# Supplementary Note: Nanobody Mutations Against 4a-Hydroxytetrahydrobiopterin Dehydratase from *Reinekea*

Target, 4a-hydroxytetrahydrobiopterin dehydratase (possibly one domain of it): MSSHCQATKALTAAEVADYSRHLDSWEIAQQVDALVLKKSYHLNNFRVGTQFANQITELAESYQHHPEIRLRWGEVDVIWFTHSCNGLRPLDFKMAQKTDDLYCQLTQPQAPHSKEAL

Starting design, a nanobody, with each chain numbered sequentially: QVQLVESGGGLVQAGGSLRLSCAVSGRTLSRYVIGWFRQAPGKEREFVAGINWSDGETYVADSAKGRFTISRDNAKNSVYLQMDSLKPEDTALYYCAATPFGLSPSEIPAKFFAYWGQGTQVTVSS

Structure prediction before any mutation:
């Protein structure tokens, strides 16, 4: 019933800088009073963007950690951060990397042709 | 990562001037903001001024506006805080700090600064 967990602390700015060195093209941005991870992905059309967003949904459900997603024609914006500490945690960087992995898998040239589906 | 070393602090009479220097070394990224903070005894660190390392955009806090000017010298890898019309309430330990995250120069919270100098004492006598 009651929780005995101590409040989880956000990473310090120095720790965020260290973690961010290992990500490709993620921006550390300010959202209200928190640092967040933000990236925009290009997709060929709205349908492929929706596929990407659905894959991100499955990732988020599997880790019980959920991003902010903005879906537009040809572009998907993703924001990761940890609301409970109003900042960034190591899990956010793990999720950012896994989001990149999903994008790379979805957009690889060797994927089967799906001209009828797209 | 960067290293920051402050200098130029000292004792000055009210109404006087001082120029603080912050030597910046190490590898700097585009999108860095270099800022000055100050901390009086028993108080929290307070943002004073900031400058974008790459384009020179600046911001000065209201408490120092019109009296303090922040500038940079790319050739010397240095940032300066020119403090004029000093008042006893300006007495504090002054810190140079850096944030690499591409934030705009504004009143940026101290928690967003990744790298800090050791500080230089400024004492303004009445």
């Amino acid at each position: 019933m009651s929780s005995h967990c101590q409040a989880t602390k956000a990473l310090t700015a120095a720790e965020v800088a260290d973690y961010s060195r290992h990500l490709d093209s993620w921006e550390i941005a300010q959202q209200v009073d928190a640092l967040v991870l933000k990236k925009s992905y290009h997709l060929n059309n709205f349908r492929v963007g929706t596929q990407f967003a659905n894959q991100i949904t499955e990732l988020a459900e599997s880790y019980q950690h959920h991003p902010e997603i903005r879906l537009r024609w040809g572009e998907v914006d993703v924001i990761w951060f940890t609301h409970s500490c109003n900042g960034l945690r190591p899990l956010d960087f793990k999720m950012a990397q896994k989001t990149d992995d999903l994008y790379c898998q979805l957009t690889q040239p060797q994927a089967p042709h799906s001209k009828e589906a797209l | 990562q960067v290293q920051l070393v402050e200098s130029g602090g000292g004792l000055v009479q009210a109404g006087g001037s001082l120029r603080l220097s912050c030597a910046v070394s190490g590898r700097t990224l585009s999108r860095y903001v270099i800022g000055w903070f100050r901390q009086a005894p028993g108080k929290e660190r307070e943002f004073v001024a900031g400058i974008n390392w790459s384009d020179g955009e600046t911001y000065v806090a209201d408490s120092a506006k019109g009296r303090f000017t922040i500038s940079r010298d790319n050739a010397k890898n240095s940032v300066y805080l020119q403090m004029d019309s000093l008042k006893p309430e300006d007495t504090a330990l002054y810190y140079c700090a850096a944030t690499p995250f591409g934030l705009s120069p504004s009143e940026i919270p101290a928690k967003f600064f990744a790298y800090w100098g050791q500080g230089t004492q400024v004492t303004v006598s009445s």

All structures and binding changes described here are computed by a structure prediction model; none is measured in a laboratory.

## 1. Arg31Lys, Phe112Pro and Tyr115Ala

The first trial makes three mutations in the starting design. Phe112, in the binder's long CDR3 loop, lies against the target's Gln30, Asp33, Ala34 and Leu35. Arg31 in CDR1 has only marginal contact with the target's Glu27, as does Tyr115 in CDR3 with the target's Ala17.

Predicted binding is far weaker, and the starting design remains the working design. The variant has no reliable predicted pose, so its new contacts cannot be read. Proline restricts the backbone, which may disturb the loop at 112, but the trial does not separate the three mutations.

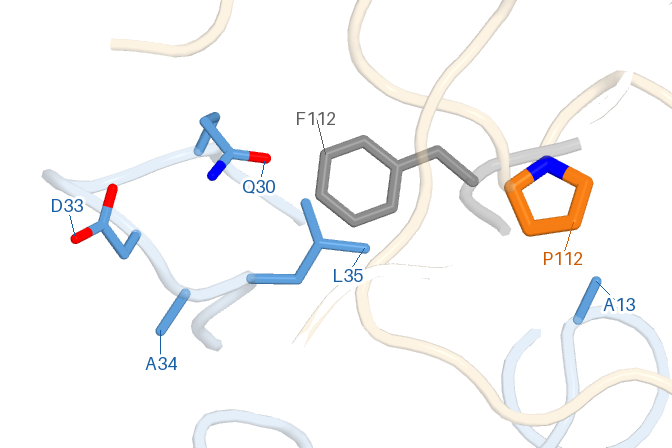
Phe112Pro, with the old side chain in gray, the new one in orange and target residues Ala13, Gln30, Asp33, Ala34 and Leu35 in blue. Only one of the repeated predictions is pictured each time, with dashes for its possible hydrogen bonds; only those that persist from model to model count as bonds in the text.

## 2. Gly102Lys and Phe112Tyr

Both mutations fall in CDR3. Gly102 has no lasting contact with the target, while Phe112 covers the target's Gln30, Asp33, Ala34 and Leu35.

The variant ranks higher in the predictions and becomes the working design. Lys102 now lies against the target's Glu27 and Ala29, forms a salt bridge with Glu27, and pairs backbone to backbone with Ile28 and Gln30. Tyr112 keeps Gln30 and Leu35 and hydrogen-bonds to the backbone of Asp33, a bond that binder Lys111 gives up. The opposite charges of Lys102 and Glu27 probably help, though Tyr112 may contribute too.

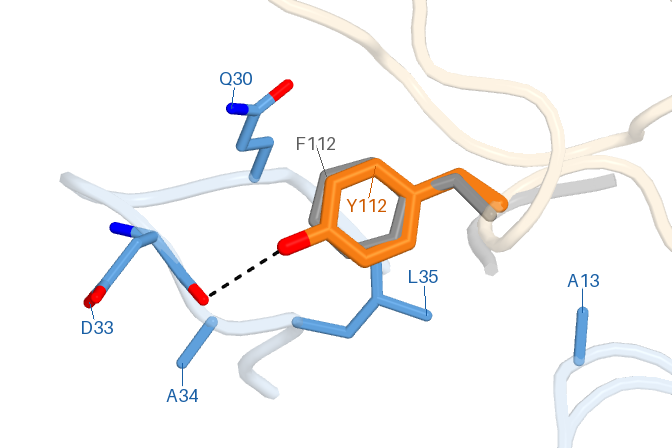
Phe112Tyr beside target residues Ala13, Gln30, Asp33, Ala34 and Leu35.

## 3. Arg31Lys, Val33Ala and Ser106Gly

Two mutations are in CDR1 and one, Ser106Gly, is in CDR3. None of the three original residues has a lasting contact with the target.

This variant scores below the working design in predicted binding and is not carried forward. Lys31 reaches the backbone of the target's Ser20, Arg21 and Leu23, but elsewhere binder Phe101 loses Ala17, and Lys102 loses Ala29 and its backbone pairing with Gln30. The new bonds at the edge perhaps do not repay those losses nearer the center.

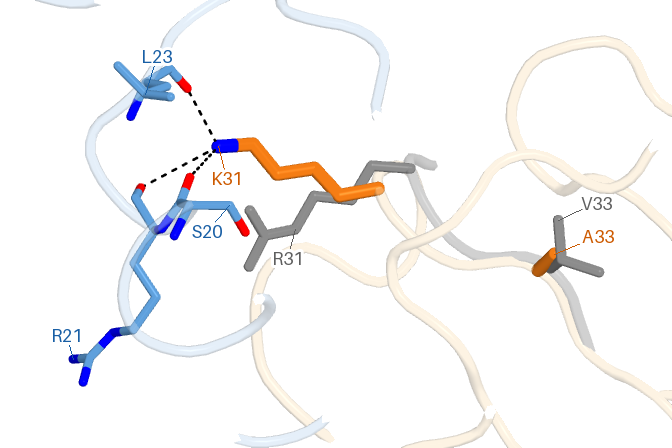
Arg31Lys and Val33Ala, with the old binder laid onto the new pose, near target residues Ser20, Arg21 and Leu23.

## 4. Phe113Thr and Tyr115Phe

These CDR3 residues make slight contacts: Phe113 with the target's Ala13, and Tyr115 with the target's Ala17.

Predicted binding is far weaker, so the working design stands. Again no dependable pose emerges. Threonine is smaller and more polar than phenylalanine, which may cost nonpolar contact at 113; how much Tyr115Phe adds is unknown.

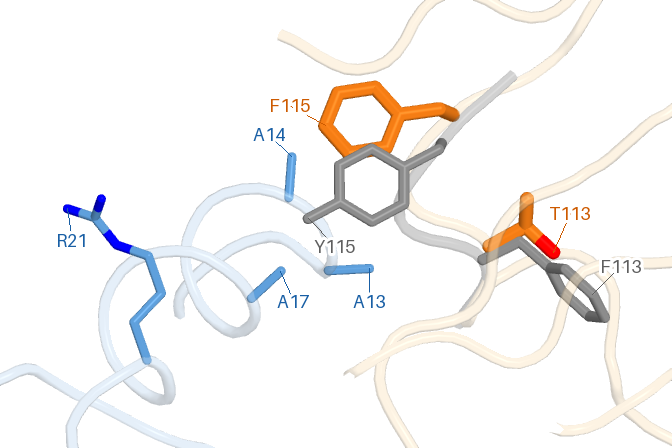
Tyr115Phe and Phe113Thr near target residues Ala13, Ala14, Ala17 and Arg21.

## 5. Arg27Leu and Ser104Asn

Arg27, in CDR1, has no lasting contact with the target. Ser104, in CDR3, hydrogen-bonds through its backbone to the target's Gln30.

The variant ranks far lower in the predictions and is set aside. Its pose is too uncertain to show what Leu27 or Asn104 touches. Since the lost bond came from the backbone rather than the serine side chain, the contacts alone do not explain the drop.

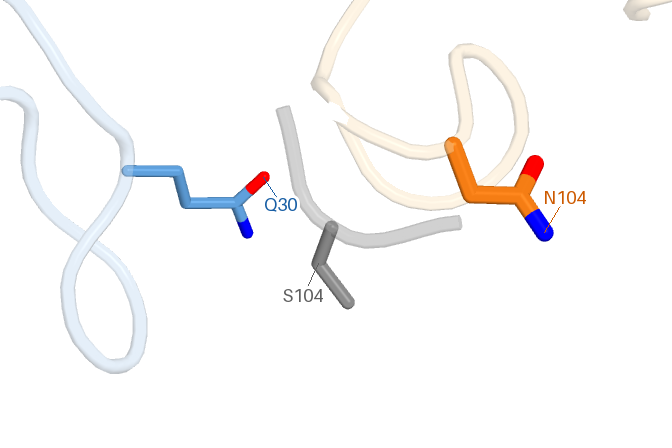
Ser104Asn, with the variant laid onto the earlier design's pose, near target residue Gln30.

## 6. Leu103Phe, Glu107Ile and Lys111Met

All three mutations are in CDR3, where the original contacts are faint: Leu103 with the target's Gln30 and Leu35, Glu107 with Gln30, and Lys111 with Ala13 and Asp33.

Predicted binding falls far below that of the working design, which is kept. Phe103 retains only a trace of contact with Gln30, Ile107 has none that lasts, and Met111 grazes Ala13 alone. Losing the positive charge of Lys111 near the target's Asp33 may matter, but the mutations are not tested apart.

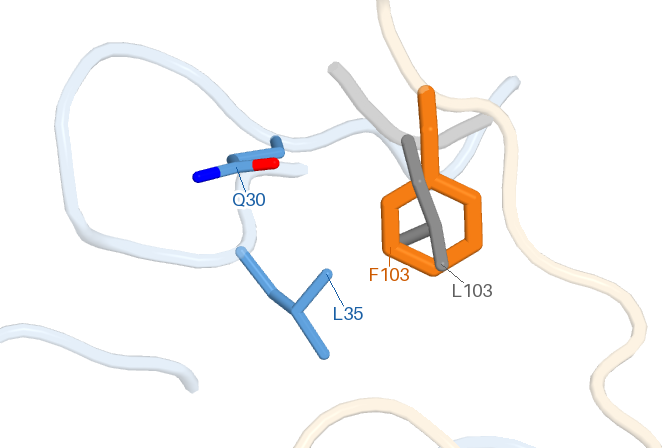
Leu103Phe near target residues Gln30 and Leu35.

## 7. Arg31Lys, Ser106Gly and Pro109Ala

Arg31Lys and Ser106Gly return, now with Pro109Ala in CDR3 and without Val33Ala. None of the original residues has a lasting contact with the target.

The variant scores above its predecessor in predicted binding and becomes the working design. The new side chains still do not hold the target. Instead, binder Glu107 gains a backbone hydrogen bond to Gln30, Lys111 bonds to the backbone of Asp33, and Tyr112 also meets Asp33, while the salt bridge between Lys102 and Glu27 is lost. Replacing proline may free the loop to settle, though the gain cannot be assigned to one mutation.

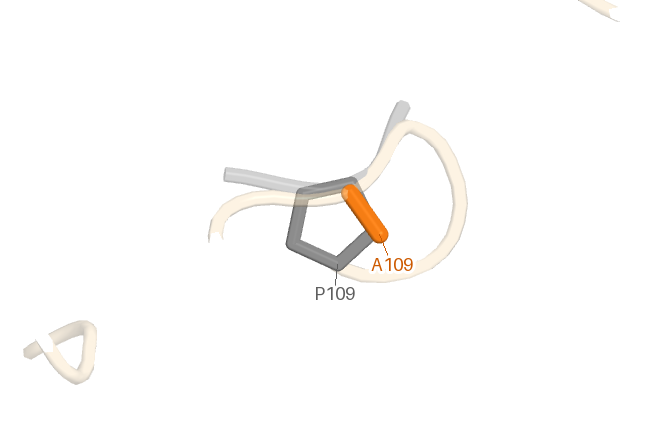
Pro109Ala, with no target residue close enough to be drawn.

## 8. Thr28Asn, Glu107Phe and Tyr112Val

Thr28, in CDR1, has no lasting contact. In CDR3, Glu107 bonds through its backbone to the target's Gln30; Tyr112 covers Gln30, Asp33, Ala34 and Leu35 and hydrogen-bonds to the backbone of Asp33.

Predicted binding is stronger, and this variant becomes the working design. Phe107 keeps the backbone bond and adds contact with Asp33. Val112 retains only Gln30 and Leu35, yet binder Ala109 now bonds through its backbone to Gln30 and touches Asp33. Removing the negative charge of Glu107 near Asp33 is one plausible benefit; Asn28 still has no lasting contact.

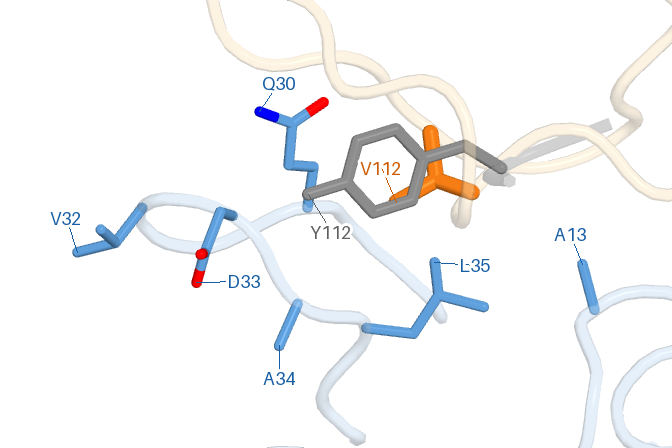
Tyr112Val near target residues Ala13, Gln30, Val32, Asp33, Ala34 and Leu35.

## 9. Leu103Thr, Ile108Tyr and Phe113Val

In CDR3, Leu103 and Ile108 each brush the target's Gln30, and Phe113 brushes Ala13.

This variant ranks far lower in the predictions, leaving the working design unchanged. No trustworthy pose is available. Val113 lacks the aromatic ring of phenylalanine, as Thr113 does in trial 4, which may be part of the cause.

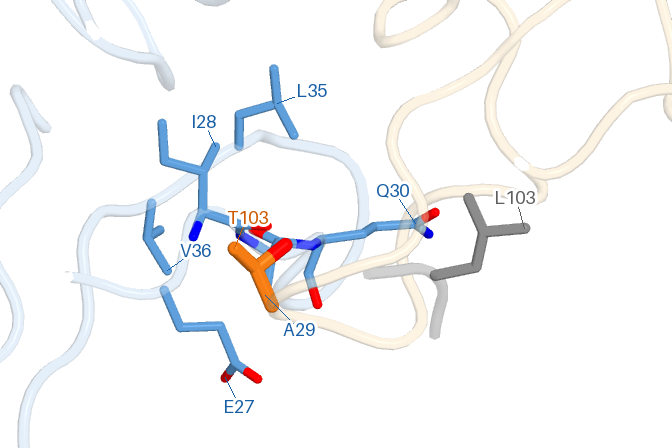
Leu103Thr, with the variant laid onto the earlier design's pose, near target residues Glu27, Ile28, Ala29, Gln30, Leu35 and Val36.

## 10. Ala109Lys, Lys111Ile and Ala114Glu

Three CDR3 contacts are altered. Ala109 bonds through its backbone to the target's Gln30 and touches Asp33; Lys111 rests on Ala34 and bonds to the backbone of Asn86; Ala114 sits against Ala13 and Ala14.

Predicted binding is far weaker, and the mutations are dropped. The pose is again unreliable. A likely contributor is Glu114, which would bring a charge to two nonpolar target alanines.

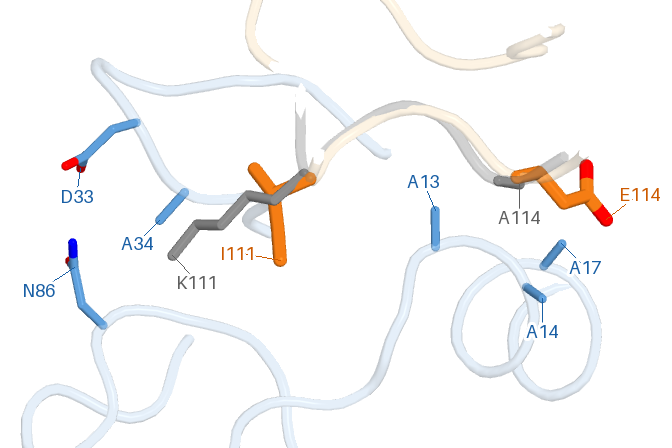
Lys111Ile and Ala114Glu near target residues Ala13, Ala14, Ala17, Asp33, Ala34 and Asn86.

## 11. Lys102Ser, Ser104Thr and Val112Phe

Lys102 has its salt bridge with the target's Glu27, contact with Ala29, and backbone pairing with Ile28 and Gln30. Ser104 touches Gln30, and Val112 touches Gln30 and Leu35.

The variant scores below the working design in predicted binding, so it is not adopted. Ser102 keeps the backbone pairing and hydrogen-bonds to Glu27, but has no charge to offer it. Phe112 regains Asp33 and Ala34, while binder Phe107 and Ala109 lose Asp33. The missing charge pair may outweigh the wider contact at 112.

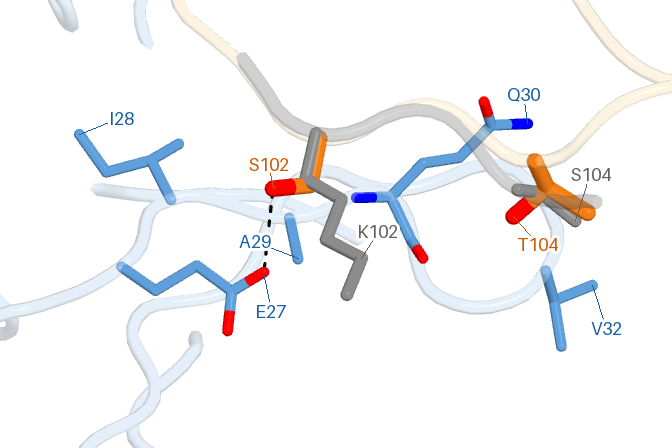
Lys102Ser and Ser104Thr near target residues Glu27, Ile28, Ala29, Gln30 and Val32.

## 12. Lys102Met, Ser104Ile and Ile108Phe

The same contacts of Lys102 and Ser104 are at stake, along with Ile108's faint touch on the target's Gln30.

Predicted binding is far weaker, and the working design holds. Met102 keeps its packing and backbone pairing but not the salt bridge. Ile104 spreads over the target's Gln30, Gln31 and Val32, while Phe108 has no lasting contact. Loss of charge opposite Glu27 may again contribute, and the extra contact at 104 does not rescue the design.

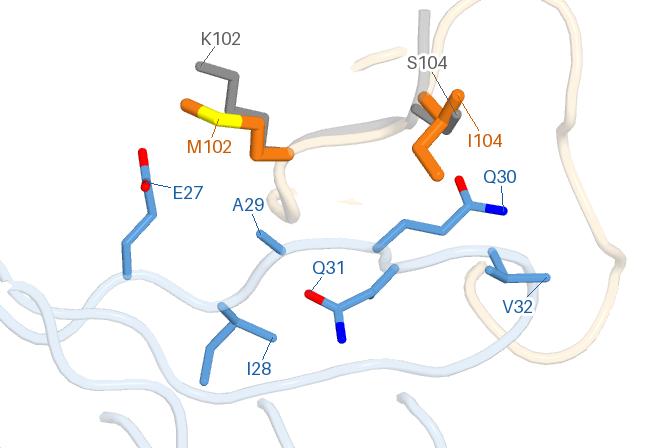
Lys102Met and Ser104Ile near target residues Glu27, Ile28, Ala29, Gln30, Gln31 and Val32.

## 13. Lys102Ser, Ser104Thr and Phe107Gln

The pair from trial 11 returns with a different partner. Phe107 bonds through its backbone to the target's Gln30 and rests on Asp33.

The variant ranks lower in the predictions and is not kept. Gln107 retains the backbone bond but loses Asp33; Ser102 again exchanges a salt bridge for a hydrogen bond to Glu27. The shared pair is the simplest suspect in both trials, although neither tests it alone.

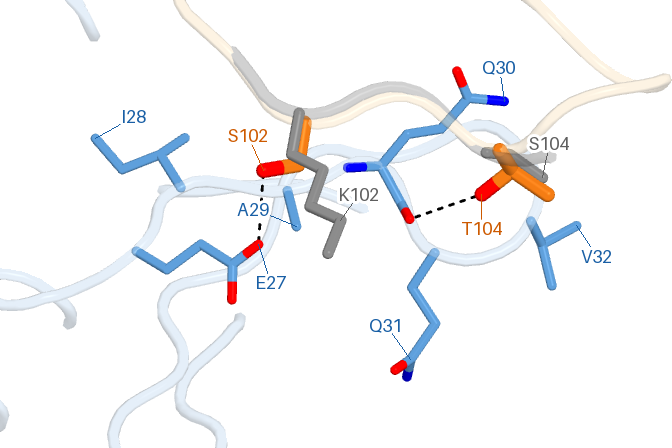
Lys102Ser and Ser104Thr near target residues Glu27, Ile28, Ala29, Gln30, Gln31 and Val32.

## 14. Phe101Val and Ala109Thr

Phe101 fills a nonpolar patch formed by the target's Ala13, Val16, Ala17, Ile28 and Leu35. Ala109 has its backbone bond to Gln30 and contact with Asp33.

Predicted binding is weaker, and both mutations are discarded. Val101 reaches Ile28, Ala29 and Leu35 but no longer the helix residues Ala13, Val16 and Ala17; Thr109 has no lasting contact. Valine is probably too small to span the patch, though the loss at 109 may count as well.

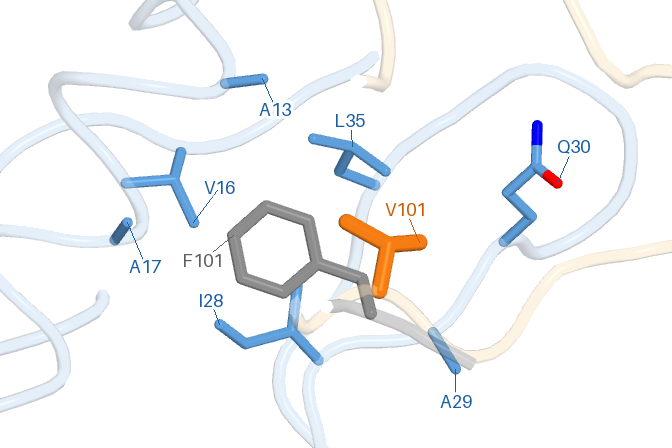
Phe101Val near target residues Ala13, Val16, Ala17, Ile28, Ala29, Gln30 and Leu35.

## 15. Ser104Gly, Ala109Ser and Ala114Asn

Ser104 touches the target's Gln30, Ala109 bonds to Gln30 and meets Asp33, and Ala114 sits on Ala13 and Ala14.

This variant scores far below the working design in predicted binding and goes no further. Gly104 scarcely reaches Gln30, Ser109 keeps its backbone bond but not Asp33, and Asn114 still meets both alanines. A polar side chain suits that nonpolar spot poorly, which may add to the losses.

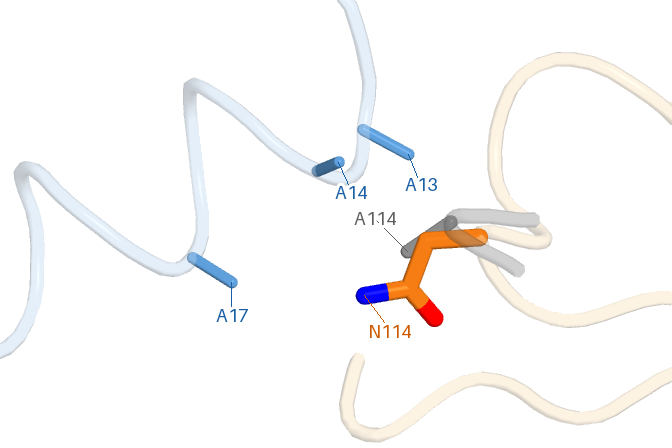
Ala114Asn near target residues Ala13, Ala14 and Ala17.

## 16. Phe113Val and Ala114Leu

Phe113 lightly touches the target's Ala13, and Ala114 rests on Ala13 and Ala14.

The variant ranks far lower in the predictions, and the working design is retained. Val113 and Leu114 keep those contacts, and binder Ser104 even gains hydrogen bonds to Gln30, while Lys111 loses Ala34. The contacts do not account for so large a drop; the greater bulk of Leu114 is one possibility.

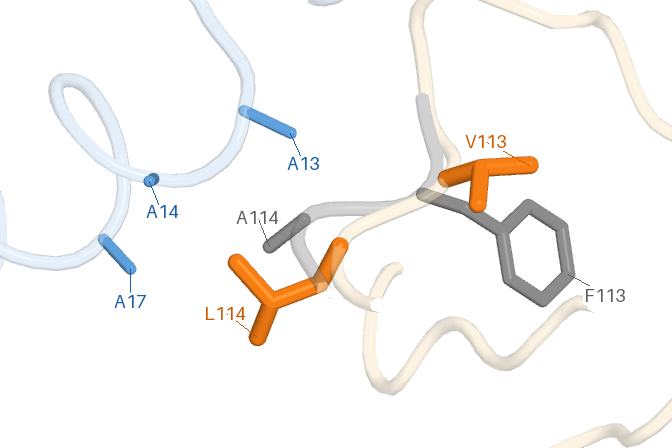
Ala114Leu and Phe113Val near target residues Ala13, Ala14 and Ala17.

## Overall best design

The design from trial 8 remains the best, with predicted binding far stronger than the start. It carries Thr28Asn, Arg31Lys, Gly102Lys, Ser106Gly, Glu107Phe, Pro109Ala and Phe112Val.

Final design: QVQLVESGGGLVQAGGSLRLSCAVSGRNLSKYVIGWFRQAPGKEREFVAGINWSDGETYVADSAKGRFTISRDNAKNSVYLQMDSLKPEDTALYYCAATPFKLSPGFIAAKVFAYWGQGTQVTVSS

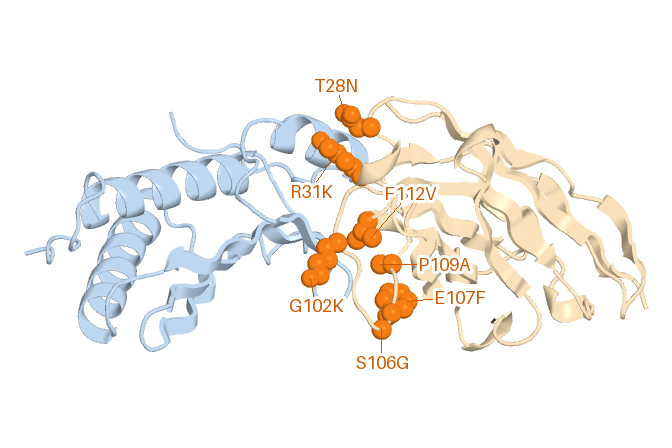
The whole final complex, with the target in pale blue, the binder in pale orange and the side chains that differ from the start as orange spheres.

## What this target wants from a binder

The predictions favor a CDR3-centered interface. Position 101 calls for a large aromatic side chain to fill the nonpolar patch of the target's Ala13, Val16, Ala17, Ile28 and Leu35. Position 102 favors lysine opposite the target's Glu27: serine and methionine both appear in weaker variants, though always with other mutations, and trial 7 improves even without the salt bridge.

Near the target's Gln30 and Asp33, small residues do best: serine at 104 and alanine at 109, where every later replacement belongs to a weaker variant. Phenylalanine at 107 is favored over glutamate or glutamine, with its partners sharing any credit. Position 112 accepts tyrosine or valine in improving designs; proline there is best avoided.

Lysine at 111 can reach the target's backbone, and its nonpolar replacements accompany large losses. Position 114 should stay alanine against the target's Ala13 and Ala14, since charged, polar and bulkier substitutes all coincide with far weaker predicted binding. Phe113 also merits keeping despite its slight contact. Because mutations were nearly always combined, these are preferences to test singly, not settled rules.